A nanobody against a bacterial VOC domain-containing protein

The nanobody covered a surface of loops, short strands and a C-terminal helix on a bacterial VOC domain-containing protein. This surface combined acidic side chains, exposed tryptophans and a mixed hydrophobic and charged helical face. All structures and binding outcomes were computed, not measured.

Target sequence: MIRHISAIAEVVDDVDAAVEFYRDVLGLTVEHKPGGYYATVEIAGALHFSIWSRSAAAEATFGDRAAVDRIPLGFSVEFEVDSVNDATDAIGERRWDVVQSPKTESWGQSTSRFMLPSGMLGGFSETPWARRISQDLKATSE

Starting nanobody: EVQLVESGGGLVQAGGSLRLSCVASGITVRMSTLAWYRQPPGNERDWVATILKQYQVYADSVKGRFTVSRDNAKNTLYLQMNSLEPEDTATYYCWDFGHKIWGQGTLVTVSS

This is the structural model for those sequences.
């Protein structure tokens, strides 16, 4: 079952330009390596908020950094779940297309990805530490 | 360029303590999701502990014995390991979740 939102990312073509908006227009603290594929935005209310290059999202989703035309621009959301396999099977049984089948990374996180109804990228994650955080978040939200 | 460099490993007697350090460059430790993993000889790499924002979370096998922390001024992640057991013998790695970068590791050997 879905536990919480594990990550929110704005998927963009130009990370450096997006960083200027969050840092200089919104006044947020942003960790950014110029020319990098990823930047972290410090903000309350999200466990992980980032700016994510379209090419890095293509690599993560399809294993091919050049597959950018298959990755939509806009906000991506990841839902932390008990089991990525079960959650992915459940949406497939309800006839919702999966664009990345479950895979487990060398650091023990499992992911799958699908398109949200708006056409934006979404996904499931199963992260080694997330169970411990999920219990804390659930307790405080009631 | 993002780099993570571990140190502080060594030989220690069971029941003893060690503190591992992971010095980071190219990232800001305060803002990063960082973790310790360990690889026992001949085995897969296992998650040990994570620090994310105000949260410090631990694998069940180390909870109560290990403490993860950071020093933002030194841009360094620490792992304090107490009450060490022979099964804690492993190469310990620092991991940055955002950039998917590993350090080179530091060996901890716990003798009985």
């Amino acid at each position: 079952m879905i536990r919480h939102i594990s990550a929110i990312a704005e998927v963009v073509d130009d990370v450096d330009a997006a960083v200027e908006f969050y840092r200089d227009v919104l006044g947020l603290t942003v960790e950014h390596k110029p020319g990098g594929y990823y930047a972290t935005v410090e903000i309350a209310g999200a466990l992980h908020f980032s700016i994510w290059s379209r090419s890095a999202a293509a690599e993560a989703t399809f294993g091919d950094r050049a597959a950018v035309d298959r990755i939509p621009l806009g906000f991506s959301v990841e839902f932390e779940v008990d089991s990525v396999n079960d959650a992915t099977d459940a949406i497939g049984e309800r006839r919702w297309d999966v664009v990345q089948s479950p895979k487990t990374e060398s650091w023990g996180q499992s992911t799958s990805r699908f398109m949200l109804p708006s056409g934006m990228l979404g996904g499931f994650s199963e992260t080694p530490w997330a169970r411990r955080i999920s219990q804390d978040l659930k307790a405080t939200s009631e | 360029e993002v780099q993570l460099v571990e140190s502080g490993g060594g030989l220690v007697q069971a029941g003893g303590s060690l503190r591992l350090s992971c010095v980071a460059s190219g990232i800001t430790v305060r803002m990063s999701t960082l973790a310790w993993y360990r690889q026992p000889p001949g085995n897969e790499r296992d998650w040990v502990a994570t620090i994310l924002k105000q949260y410090q979370v631990y694998a069940d096998s180390v909870k109560g014995r290990f403490t993860v922390s950071r020093d933002n001024a030194k841009n360094t992640l620490y792992l304090q390991m107490n009450s060490l057991e022979p099964e804690d013998t492993a190469t310990y790695y620092c991991w940055d979740f955002g950039h998917k970068i590993w350090g080179q590791g530091t060996l901890v050997t716990v003798s009985s």

Residues were numbered sequentially along each chain, without an antibody numbering scheme. Each design was built on and compared with the parent, the best design up to that point.

Design 1. T33N had an unfavorable predicted effect on binding. T33 in CDR1 had only grazed target H48 and W129, and the variant could not be placed reliably on the target. Such faint contacts did not explain the loss.

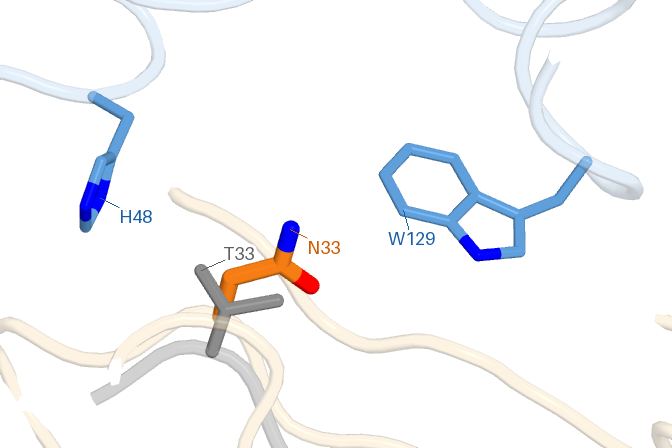
T33N beside target H48 and W129, with the old side chain gray, the new one orange and target residues blue. Each close-up shows one of several predicted models, with close polar atoms joined by dashes; the text follows the consensus of the predictions, so the two can differ.

Design 2. With I27Y, predicted binding was likely worse than the parent's. I27 in CDR1 had lightly touched target E31, and no dependable complex emerged with tyrosine. The larger ring may have been hard to accommodate.

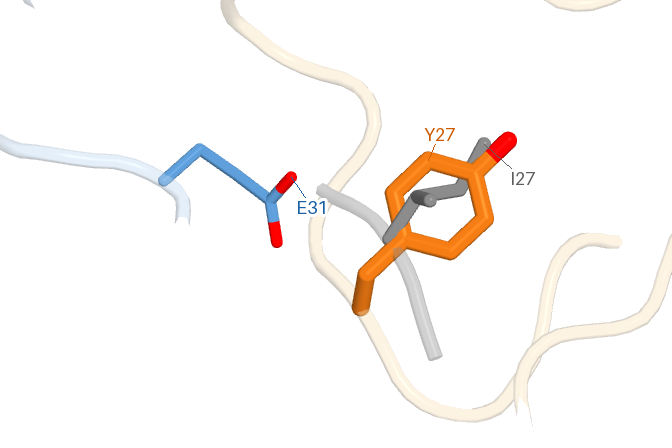
I27Y beside target E31.

Design 3. With T33S, T50Y and L52W, modelled association seemed to deteriorate, and the binding pose was uncertain. In the parent, T50 of CDR2 rested on target W129, while T33 skimmed target H48 and W129, and L52 skimmed target L47 and I133. Two added aromatics may have crowded this region.

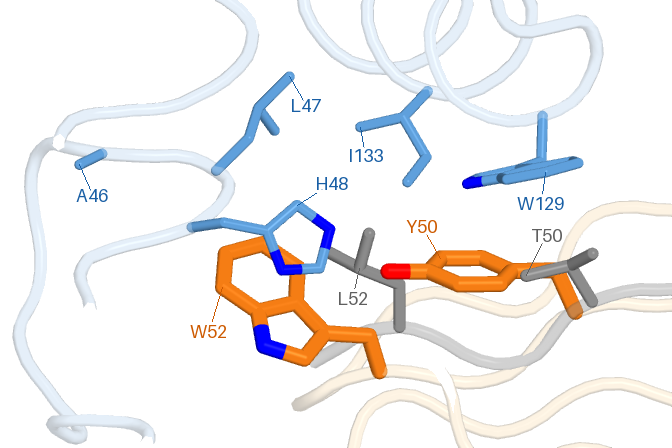
L52W and T50Y near target L47, H48, W129 and I133.

Design 4. G98N made the binder stickier toward the target in the prediction. Glycine in CDR3 had scarcely reached target Y38, whereas asparagine formed a hydrogen bond to target T40. A short amide plausibly suited this hydroxyl partner. This design became the parent.

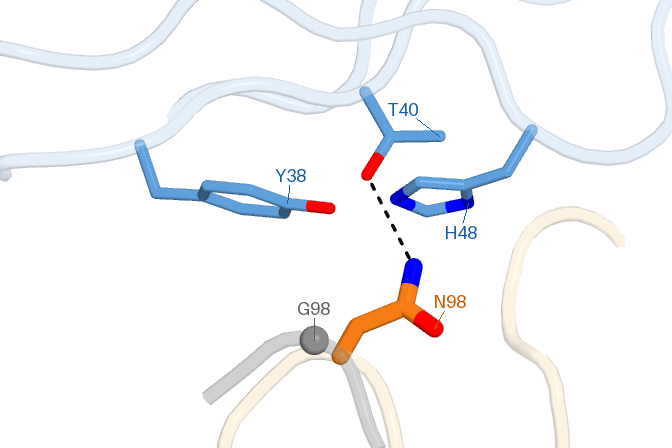
G98N with target Y38, T40 and H48.

Design 5. T28Y, K53M and H99K had a strongly unfavorable predicted effect and left no trustworthy pose. The backbone of T28 had hydrogen-bonded to target E31, which H99 only brushed. K53 in CDR2 had lain against target L47 and bonded to the backbone of target I43 and A46. Methionine cannot donate those bonds, a possible cause that was not tested alone.

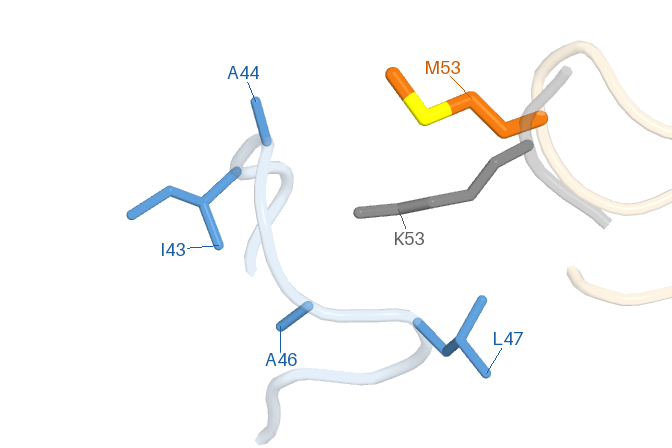
K53M, laid onto the parent's pose, with target I43, A44, A46 and L47.

Design 6. With V57L, F97H and H99F, predicted binding was likely far better than the parent's. L57 in CDR2 kept valine's contacts with target W129 and R132 and also reached target I133. H97 stayed against target W107 and W129 but gave up phenylalanine's contact with target Q109. F99 settled on target Y38, where histidine had merely brushed target E31, and N98 gained a hydrogen bond to target H48. Fuller nonpolar packing may have helped, although no single change could be credited. All three were carried forward.

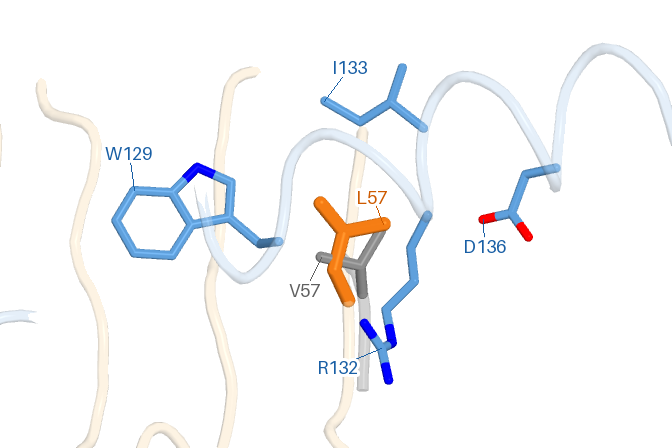
V57L with target W129, R132, I133 and D136.

Design 7. With I27T, T50S and Y58S, modelled association seemed to weaken. T27 replaced packing against target E31 with a hydrogen bond, and S50 still met target W129. However, S58 lost the backbone hydrogen bond that Y58 had made to target R132, and N98 lost its bond to target H48. These losses may have outweighed the new bond.

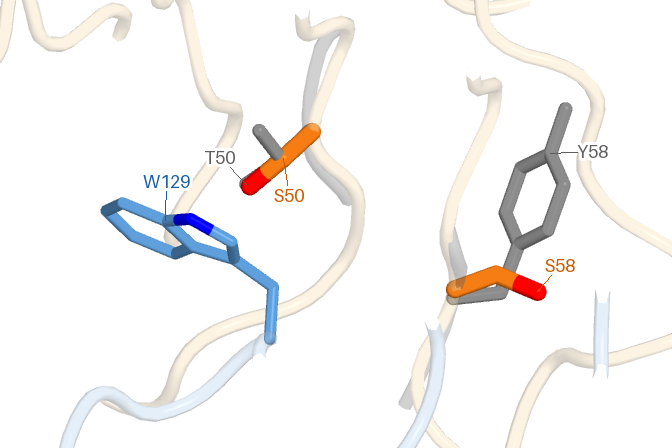
T50S and Y58S with target W129.

Design 8. G26K, R30H and L57Y left the binder much less sticky in the prediction. Position 26 remained marginal to target E31. Y57 kept leucine's contacts and added packing and a hydrogen bond with target D136, while binder V2 came against target K33. H30, however, hardly reached target E42, with which R30 had formed a salt bridge. Losing that charge pair was a plausible cause, since histidine is shorter and mostly neutral.

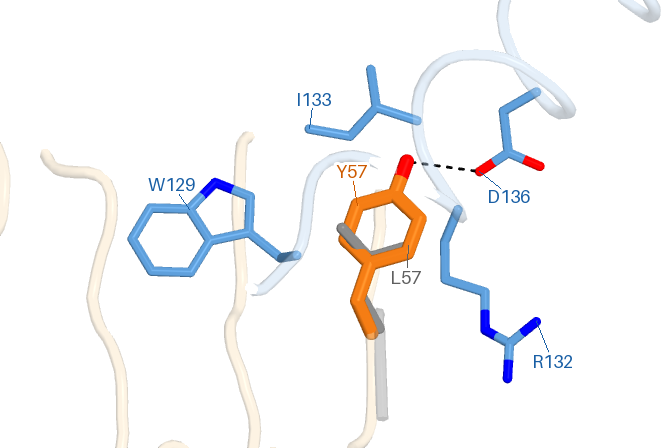
L57Y with target W129, R132, I133 and D136.

Design 9. The predicted effect of I27T, T50L and Y55H was strongly unfavorable. T27 again hydrogen-bonded to target E31, and L50 remained on target W129. H55 packed against and bonded to target D136, where tyrosine had only skimmed target L47, I133 and L137. Meanwhile, T33 and L57 both lost contact with target W129, and N98 lost its bond to target H48. New polar bonds apparently did not compensate for disturbed packing around the tryptophan.

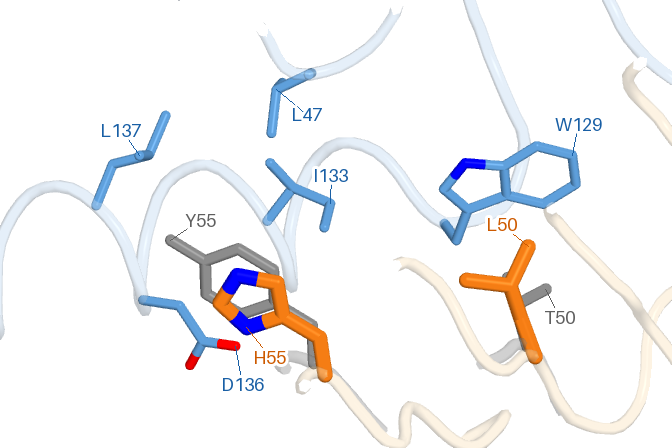
Y55H and T50L with target L47, W129, I133, D136 and L137.

Design 10. With H97L, predicted binding was likely far worse than the parent's. Histidine had lain against target W107 and W129, whereas leucine only grazed target H48. T33 also left target W129, and N98 lost both its packing and its bond with target H48. Since phenylalanine had also reached both tryptophans, this single change suggested that a flat ring suited position 97.

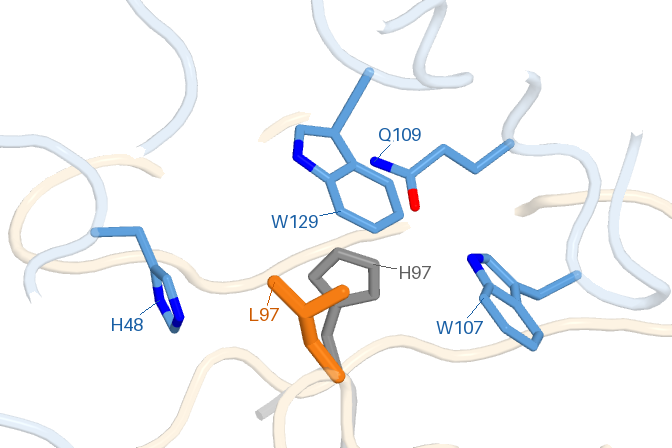
H97L with target H48, W107, Q109 and W129.

Design 11. With Y55H, W95M and F99L, modelled association seemed to deteriorate sharply, and no reliable pose was found. Y55 had made only light contact with the target, but W95 and F99 in CDR3 had rested on target W107 and Y38, respectively. Removing both rings may have cost broad aromatic contacts that aliphatic side chains could not replace.

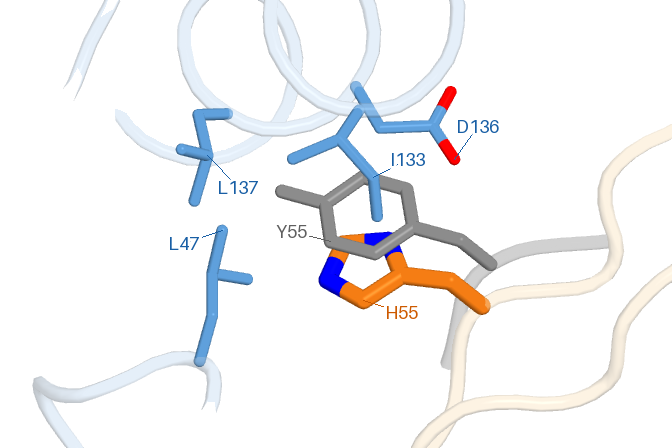
Y55H near target L47, I133, D136 and L137.

Design 12. M31K, H97M and N98L were predicted to make the binder far less sticky. M31 had spread over target T29, V30, E31, T40 and E42, of which lysine retained only T29. M97 left both target tryptophans for target H48, while L98 traded its bond to that histidine for packing on target E31, Y38 and A39. W95 gained target W129 and F99 shifted from target Y38 to K33, but the R30 salt bridge and T33's contact with target W129 disappeared. The outcome probably reflected this broad rearrangement.

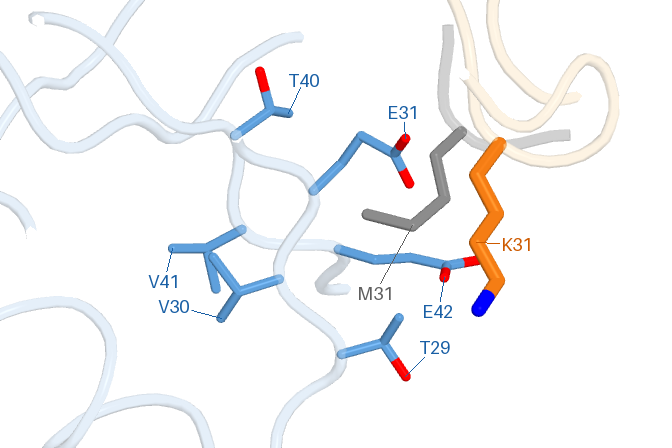
M31K with target T29, V30, E31, T40 and E42.

Design 13. I27R, M31I and S32A had a favorable predicted effect. R27 preserved the packing on target E31 and added a salt bridge. I31 covered less than methionine, keeping target E31 and E42, and A32 made no lasting contact where serine had brushed target E31. T33 moved from target W129 to pack against and hydrogen-bond with target H48, while N98 lost its bond there and H97 left target W107. Charge pairing was an attractive but unisolated explanation. This design became the parent.

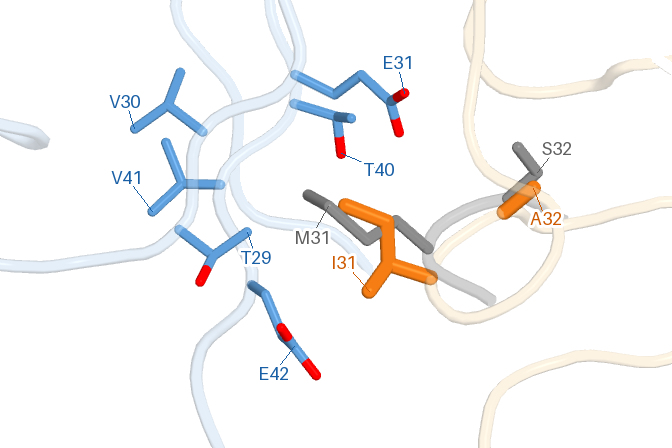
M31I and S32A near target T29, V30, E31, T40 and E42.

Design 14. With I31N, K53T and W95L, predicted binding was likely much poorer than the parent's, and the complex could not be modelled with confidence. The changes affected packing on target E31 and E42, bonds to the backbone of target I43 and A46, and the ring contact with target W107, respectively. Threonine was probably too short to substitute for lysine, but any of the three could have contributed.

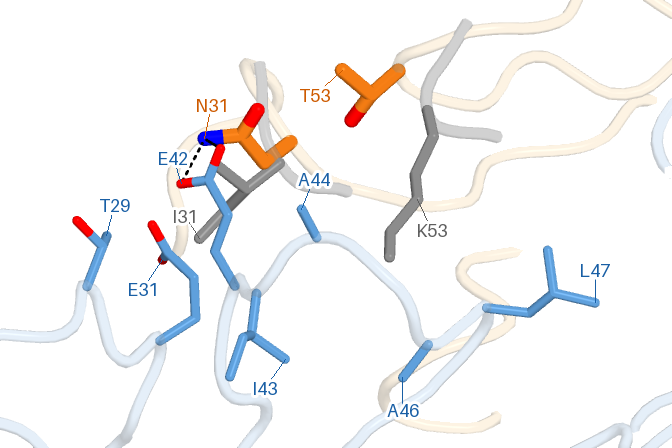
I31N and K53T near target E31, E42, I43, A46 and L47.

Design 15. With R27I, L52I and N98G, modelled association seemed to decline steeply. I27 gave up the salt bridge and hardly touched target E31. G98 kept only a faint contact with target Y38, out of asparagine's light contacts with target Y38, T40 and H48, and T33 lost its bond to target H48. I52 packed more closely than leucine on target L47, and Y55 gained target I133, without offsetting the decline. The result was consistent with useful roles for R27 and N98, but did not separate them.

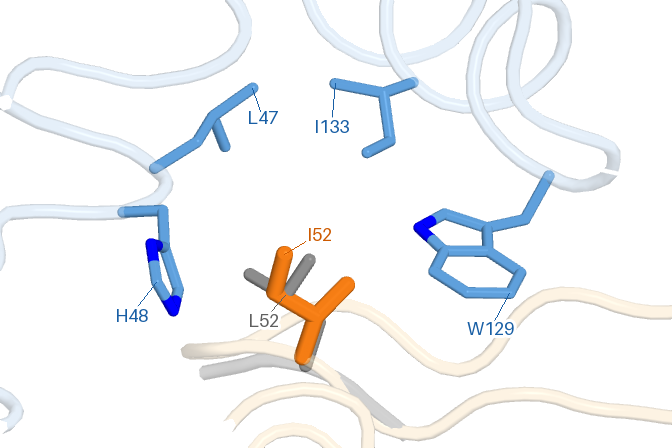
L52I with target L47, H48, W129 and I133.

Design 16. Y55K, W95Y and N98D rendered the binder far less sticky in the prediction, with no dependable pose. Y55 had rested on target D136, W95 on target W107, and N98 lightly on target Y38, T40 and H48. A smaller ring at 95 or a negative charge near the target's acidic patch may have hurt, although no contacts were available to confirm either.

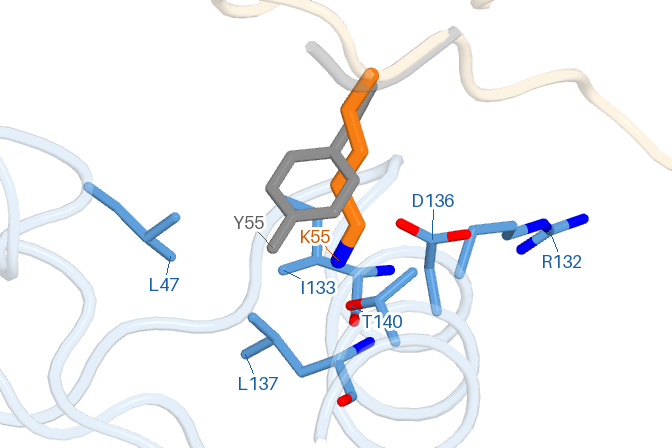
Y55K, laid onto the parent's pose, near target L47, R132, I133, D136 and L137.

The best design overall was design 13, which carried I27R, M31I, S32A, V57L, F97H, G98N and H99F. It had a confidently modelled interface and was predicted to bind far better than the starting nanobody.

Final nanobody: EVQLVESGGGLVQAGGSLRLSCVASGRTVRIATLAWYRQPPGNERDWVATILKQYQLYADSVKGRFTVSRDNAKNTLYLQMNSLEPEDTATYYCWDHNFKIWGQGTLVTVSS

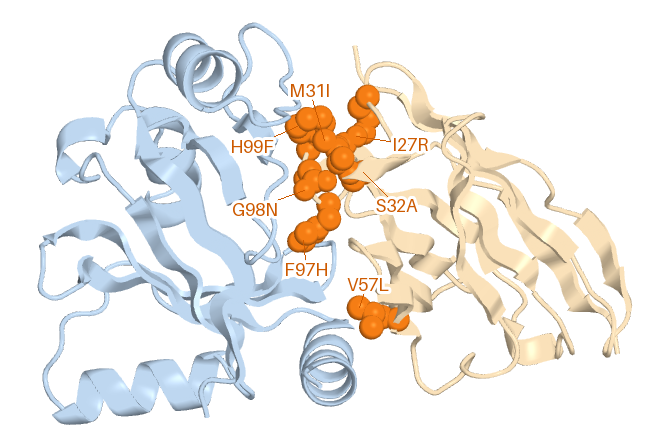
The whole final complex, with the target pale blue, the binder pale orange and side chains that differ from the start as orange spheres.

The predictions favored long, positive side chains at binder positions 27 and 30, paired with target E31 and E42, and a hydrophobic residue at 31. They favored lysine at 53 for the target's loop backbone, threonine at 33 beside target H48, and asparagine over glycine at 98. Target W107 was held by binder Y37, W95, K100 and W102, and target W129 by W47, T50, L57 and H97. F99 supplied a ring for target Y38, while Y58 and D60 engaged target R132.

The predictions argued against removing rings at 95, 97 and 99, adding bulk at 50 and 52, placing tyrosine at 27, or trading established packing and salt bridges for extra hydrogen bonds. Most of these preferences were inferred from combined changes, with only positions 27, 33, 97 and 98 varied alone.